# Shaping a nanobody interface against PMI1

The target was PLASTID MOVEMENT IMPAIRED 1 (PMI1) from Arabidopsis thaliana, possibly a single domain of it.

Target sequence: LVRIGMQKLSCLLSVEVVAAQNLPASMNGLRLGVCVRKKETKDGAVQTMPCRVSQGSADFEETLFIKCHVYYSPANGKGSPAKFEARPFLFYLFAVDAKELEFGRHVVDLSELIQESVEKMNYEGARVRQWDMNWGLSGKAKGGELALKLGFQI

Starting nanobody (VHH) sequence: EVQLVESGGGLVQPGGSLRLSCAASGFTISSNYWIGWVRRAPGKGEELVARISGSLNNNSYANSVSGRFTISADISKNTAYLQMNSLRVEDTAVYYCARFSVSEFSFDYWGQGTLVTVSS

Here is the predicted structure of the unmutated complex.
Amino acid sequence: LVRIGMQKLSCLLSVEVVAAQNLPASMNGLRLGVCVRKKETKDGAVQTMPCRVSQGSADFEETLFIKCHVYYSPANGKGSPAKFEARPFLFYLFAVDAKELEFGRHVVDLSELIQESVEKMNYEGARVRQWDMNWGLSGKAKGGELALKLGFQI
Amino acid sequence: EVQLVESGGGLVQPGGSLRLSCAASGFTISSNYWIGWVRRAPGKGEELVARISGSLNNNSYANSVSGRFTISADISKNTAYLQMNSLRVEDTAVYYCARFSVSEFSFDYWGQGTLVTVSS
């Protein structure tokens, strides 16, 4: 509960929800949304506006911003680099008018994105700020995919 | 009873800025009722611009305005704002403040709209 020796990093997670694509014809006409929330506490949920499936695609083209915190142990100056506590987020596609339908769930840990960004800057001088995700869907949406672009700001 | 009153529209040059306000009454901005901005350009349908939750921790933007527009709210005044920067001619539209009902997953009440014209 108390994180002795850790510091709090305020972060803004950005989630560009591009589209759900290659959906079966049986899904045409459904209204879909994408939900993102903290996995640990189930708070901070945000979801896209509904998008109706037409010709196998729901084109969200909406960017969600979620304020959150990541705790870390600072580098100690003697070869112990900063260590970031896990901050997993849950992502899922849902049908607005048929919430019983499940299309799969995906987890991304923001601490790992932060760690990767730090490492790339240190070794290559490059700043990695965007991660393109293309996730296979399940259930009635099997064969389809969800396209997202993730980023963060501190 | 439920009312949404927009203000702040006008004429501005490309690259300029405007700030829209939406005063809400008849309900409280909350986790169940978000405030959104929707715009309608000439010859175009309705386009979501931005939404903000009553918790103020979450918001969303259409990709066409992300990075240029900022939505905010003052819960004590039951008022939402849309700061529009780096305006482009294609941002010309009537901007509506609307209440988004989380339970209905839709906009259920709309203001009368405020015109934003971006022209050189």

The site combined target strands, including Gly33 to Cys35 and Glu61 to His69, with a loop running from Gly44 to Pro50. Both chains are numbered sequentially, without an antibody numbering scheme.

All structures and effects on binding were computed, not measured. Each trial altered the running best, initially the starting design, and was compared with it.

## The CDR2 and CDR3 loops

Trial 1 paired Arg51Thr in CDR2 with Phe100Tyr in CDR3, and the predicted binding outcome was a loss. Neither the start nor the variant could be placed reliably on the target, so contacts could not explain the result. The start remained the running best.

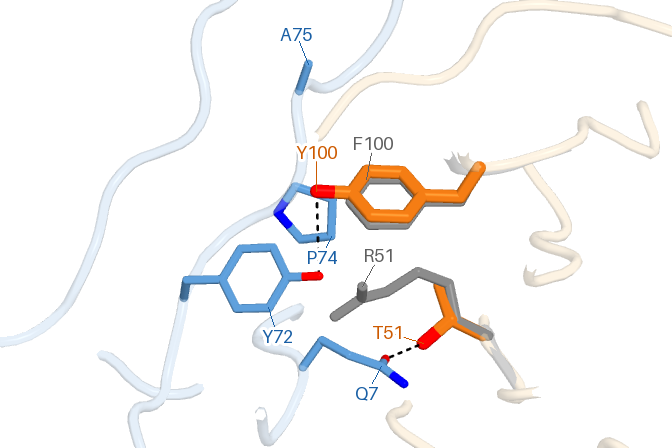
Arg51Thr and Phe100Tyr, with the old binder laid onto the new pose, old side chains in gray, new ones in orange, and target Gln7, Tyr72, Pro74 and Ala75 in blue. Only one of the repeated predictions is pictured each time, with dashes for its possible hydrogen bonds; only those that persist from model to model count as bonds in the text.

With Leu56Gly, Asn57Trp and Phe100Trp in place in trial 2, predicted binding rose sharply. The binder now took up a well-defined position. Its Trp57 formed a backbone-to-backbone hydrogen bond with target Lys67 and lay against that residue and His69, while its Gly56 only grazed Lys67. In CDR3, Trp100 rested on target Met49. The broad tryptophan rings plausibly supplied useful packing surface, although this trial alone could not divide the credit. All three changes were carried forward.

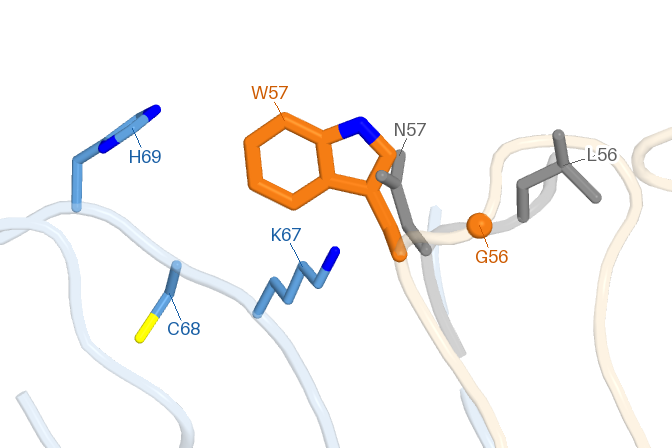
Asn57Trp and Leu56Gly, with target Lys67, Cys68 and His69.

## Binder positions 51 and 100, around target Met49

In trial 3, Arg51Leu pushed predicted binding steeply downward. Binder Arg51 had made a salt bridge with target Glu62, donated a hydrogen bond to the backbone of Gln47 and leaned on Met49. Leucine, uncharged and without a side-chain donor, could replace neither polar interaction. It kept no consistent contact with the target, and the binder adopted a different pose.

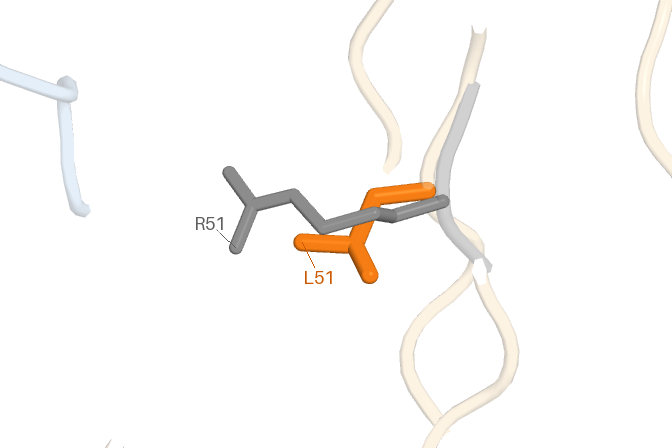
Arg51Leu, with the old binder laid onto the new pose and no target residue near enough to draw.

Once Arg51Val was introduced in trial 4, the nanobody was predicted to be a much weaker binder. No dependable pose emerged. Valine is nonpolar and shorter still than leucine, so losing the links to target Glu62 and Gln47 was again the likely cause.

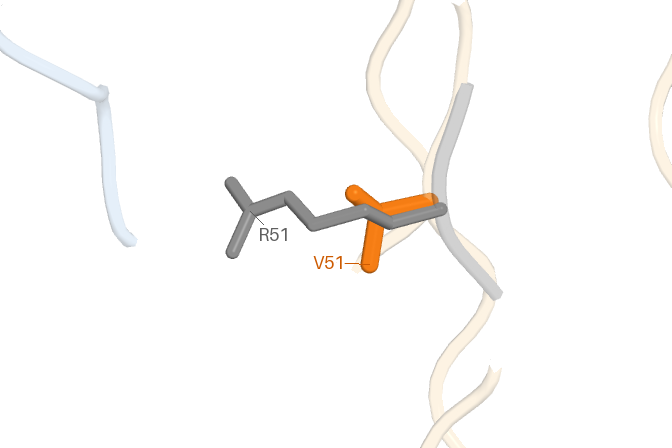
Arg51Val, with the old binder overlaid on the new pose and no target residue within drawing range.

Trial 5 tested Trp100Phe, and the modelled interaction suffered badly. Binder Trp100 had covered target Met49, and with the starting phenylalanine restored, the binder's placement became uncertain. This reversal isolated one change from trial 2 and showed that Trp100 mattered in that combination. An aromatic ring alone was apparently insufficient.

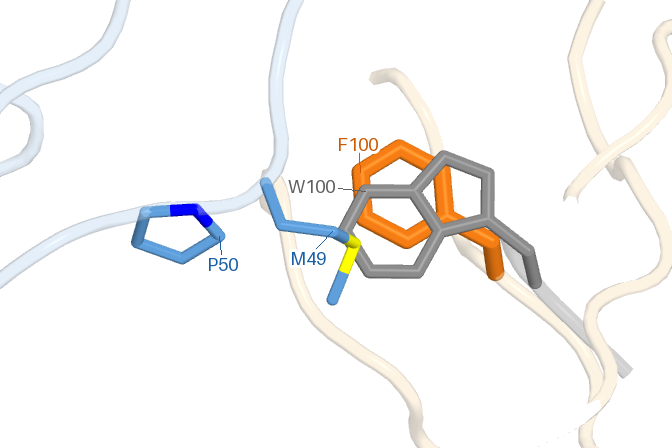
Trp100Phe, with target Met49 and Pro50.

In trial 6, the Trp100Val variant's computed engagement with the target faded markedly. The packing against target Met49 gave way to a complex with no trustworthy arrangement. A small, branched valine probably could not span the space that tryptophan's indole had filled.

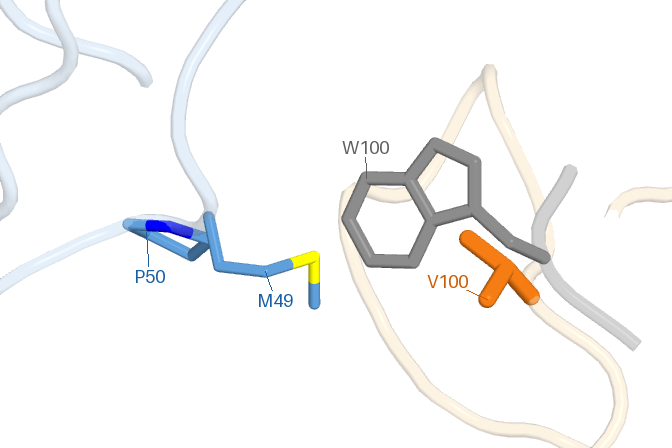
Trp100Val, with target Met49 and Pro50.

The predicted binding outcome for Arg51Phe in trial 7 was a large loss. The binder could not be placed with confidence. Phenylalanine offered bulk but no way to reproduce arginine's bonds to target Glu62 and Gln47, suggesting that nonpolar surface could not stand in for them. The trial 2 design was still the running best.

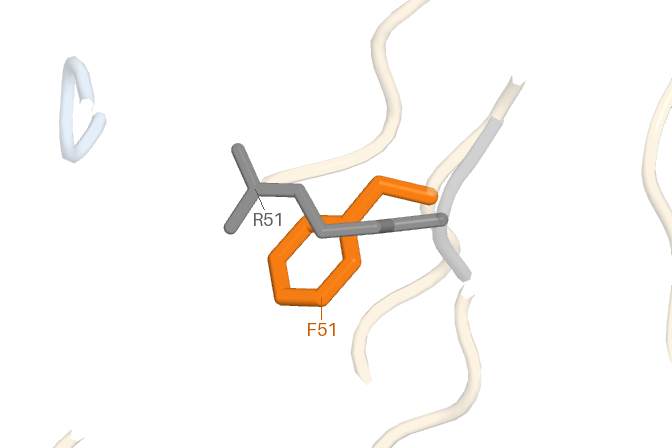
Arg51Phe, with the old binder laid onto the new pose and no target residue close enough to show.

With Arg51Lys in place in trial 8, predicted binding rose. Binder Lys51 preserved the salt bridge to target Glu62 and the hydrogen bond to the Gln47 backbone, while giving up arginine's contact with Met49. A positive charge on a long, flexible side chain therefore seemed to be the important feature. Lysine's smaller tip may have fitted more easily, but the contacts did not explain its advantage. Lys51 was carried forward.

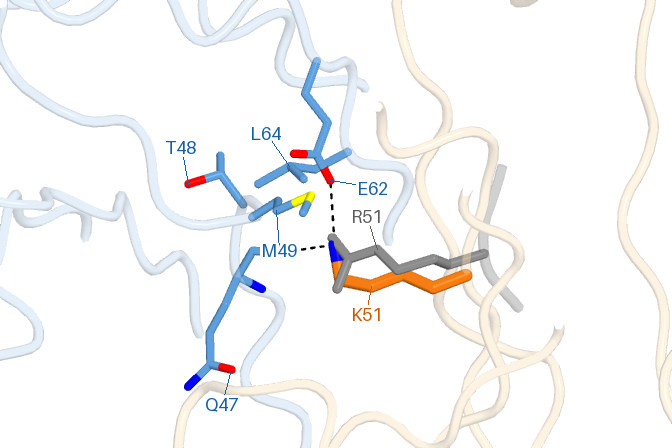
Arg51Lys, with target Gln47, Thr48, Met49, Glu62 and Leu64.

## The target loop and its neighboring strands

In trial 9, Lys51Gly and Phe105Thr together drove predicted binding far downward. Glycine removed the side chain that had reached target Glu62 and Gln47. Threonine replaced a CDR3 ring that had nestled among target Gly33, Gln47, Thr48, Pro50, Phe94 and Val96, a largely nonpolar patch. No reliable pose remained, and either change could have been responsible. Neither was kept.

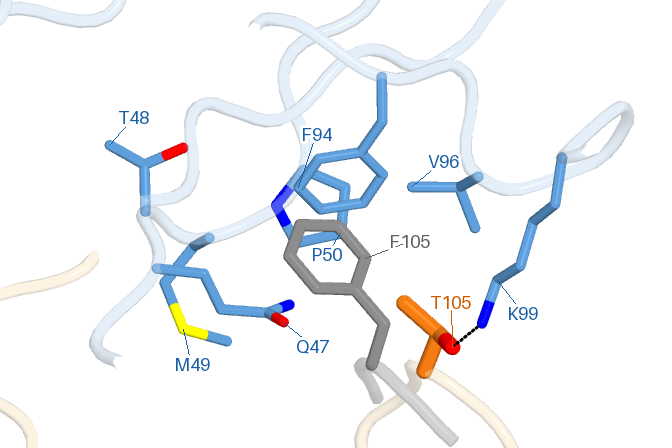
Phe105Thr, with target Gln47 to Pro50, Phe94, Val96 and Lys99.

Once Asn58Met was introduced in trial 10, the nanobody was predicted to bind about as tightly as before. Binder Asn58 had touched target Val46, and the longer methionine also reached Gly44, Ala45 and Ile66. Elsewhere, binder Trp100 lost a contact with target Pro50, and binder Phe105 lost one with target Val96. These losses may have offset the wider packing in CDR2. The running best kept Asn58.

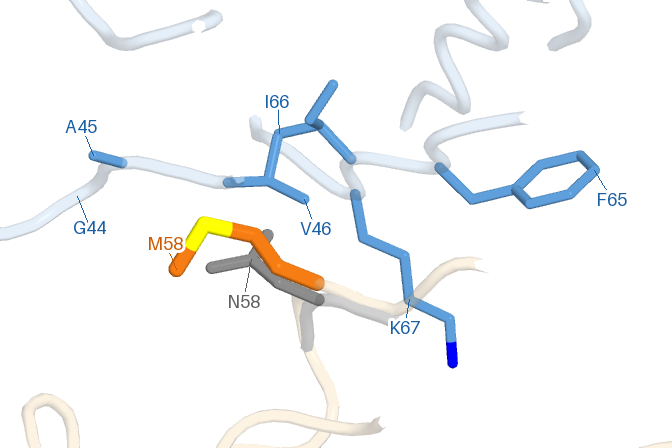
Asn58Met, with target Gly44 to Val46 and Phe65 to Lys67.

Trial 11 tested Trp100Ile, and the modelled interaction suffered heavily. In the running best, Trp100 had hydrogen-bonded to target Gln47 and lain against Gln47, Met49 and Pro50. Isoleucine held no stable contact there.

The effects also spread. Binder Lys51 gained contact with target Met49, and binder Asn58 bonded to the backbone of target Ala45, but binder Trp34, Leu48 and Phe105 parted from target Val46, Glu62 and Phe94, respectively. Phenylalanine, valine and isoleucine all lack tryptophan's size and its ring NH donor, which could account for all three results. Trp100 stayed.

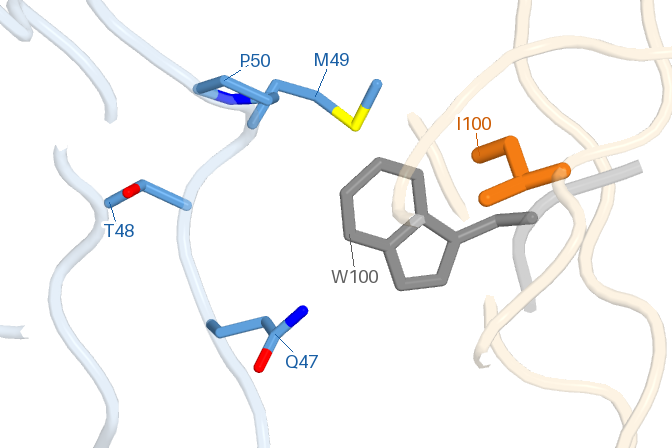
Trp100Ile, with target Gln47, Thr48, Met49 and Pro50.

Trial 12 combined Asn59Ser with Phe105Trp, and computed engagement with the target intensified. Binder Ser59 kept the main-chain hydrogen bond that Asn59 had made with target Phe65. Binder Trp105 occupied the same patch as the phenylalanine, extended to target Val34 and Cys35, and hydrogen-bonded to the Thr48 backbone where the old ring had only packed. Binder Val102 also gained packing against target Gln47.

A larger ring with a donor plausibly suited a nonpolar patch bordered by accessible backbone, although neither change was tested alone. Both were carried forward.

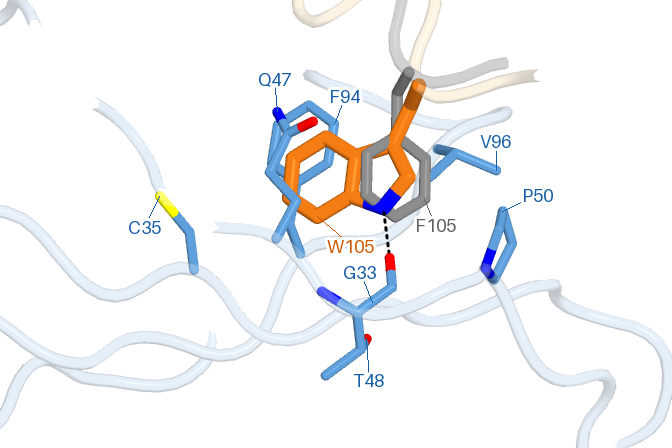
Phe105Trp, with target Gly33, Cys35, Gln47, Thr48, Pro50, Phe94 and Val96.

For Ser59Asn with Trp105Asp in trial 13, the predicted binding outcome was a large loss. Binder Asn59 retained the backbone bond to target Phe65 and added packing against it. Binder Asp105 hydrogen-bonded to target Gln47, but its packing shrank to Pro50 and Phe94, and the bond to Thr48 disappeared.

Binder Asn58 gained a hydrogen bond to the target Gly44 backbone and contact with Ile66. Meanwhile, target Gln47 lost its hydrogen bonds to binder Trp100 and Val102, along with its packing against Val102. Placing a small, charged side chain on a nonpolar patch was the likelier problem, though the changes were not separated. The running best stood.

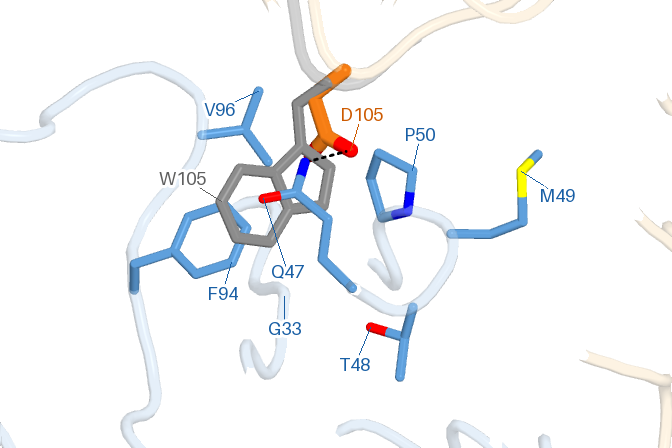
Trp105Asp, with target Gly33, Gln47 to Pro50, Phe94 and Val96.

With Trp57Val, Asn58Ile and Trp100Asn in place in trial 14, predicted binding fell sharply. Binder Trp57 had bonded to the target Lys67 backbone and covered Lys67 to His69. Binder Asn58 had met target Val46, and binder Trp100 had engaged target Gln47 and Met49. The variant had no credible pose. Losing Trp100 might have been enough, given the earlier replacements there, so the effects of the other changes remained unknown. None was kept.

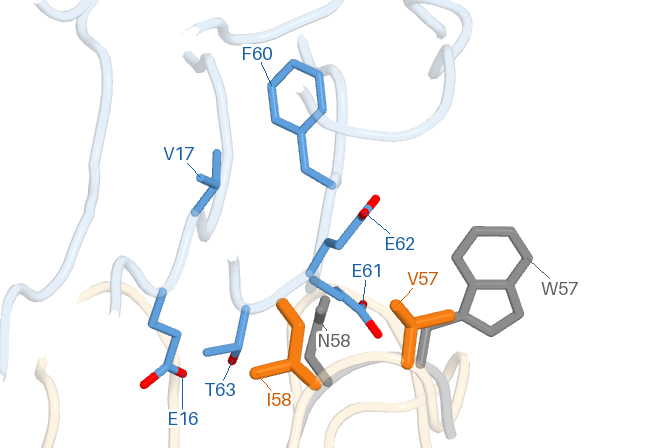
Asn58Ile and Trp57Val, with the old binder laid onto the new pose, and target Glu16, Val17 and Phe60 to Thr63.

## The whole interface

The best design overall came from trial 12 and was predicted to bind far better than the start, with a confidently modelled interface. It carried Arg51Lys, Leu56Gly, Asn57Trp, Asn59Ser, Phe100Trp and Phe105Trp.

Final sequence: EVQLVESGGGLVQPGGSLRLSCAASGFTISSNYWIGWVRRAPGKGEELVAKISGSGWNSSYANSVSGRFTISADISKNTAYLQMNSLRVEDTAVYYCARWSVSEWSFDYWGQGTLVTVSS

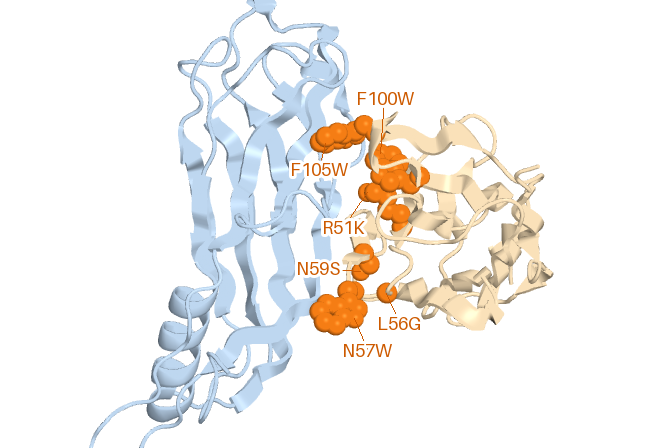
The whole final complex, with the target in pale blue, the binder in pale orange and side chains that differ from the start as orange spheres.

The predictions favored a binder that paired its backbone with the target's Glu61 to His69 strand. Binder Trp57, Ser59, Tyr61 and Asn63 made main-chain hydrogen bonds with target Lys67, Phe65, Thr63 and Glu61, respectively. Binder Trp34, Leu48 and Phe107 added packing on the target loop but were never varied.

Among side chains, the clearest preferences were a positive charge at binder position 51 to meet target Glu62 and the Gln47 backbone, with lysine ahead of arginine, and tryptophan at position 100 against target Gln47 and Met49. The predictions also favored large aromatics at binder positions 57 and 105, though that evidence came only from combined changes. Extra contact from methionine at position 58 brought no predicted benefit. The choices they disfavored were uncharged residues at 51, smaller replacements for Trp100 and, less certainly, small polar or acidic residues at 105.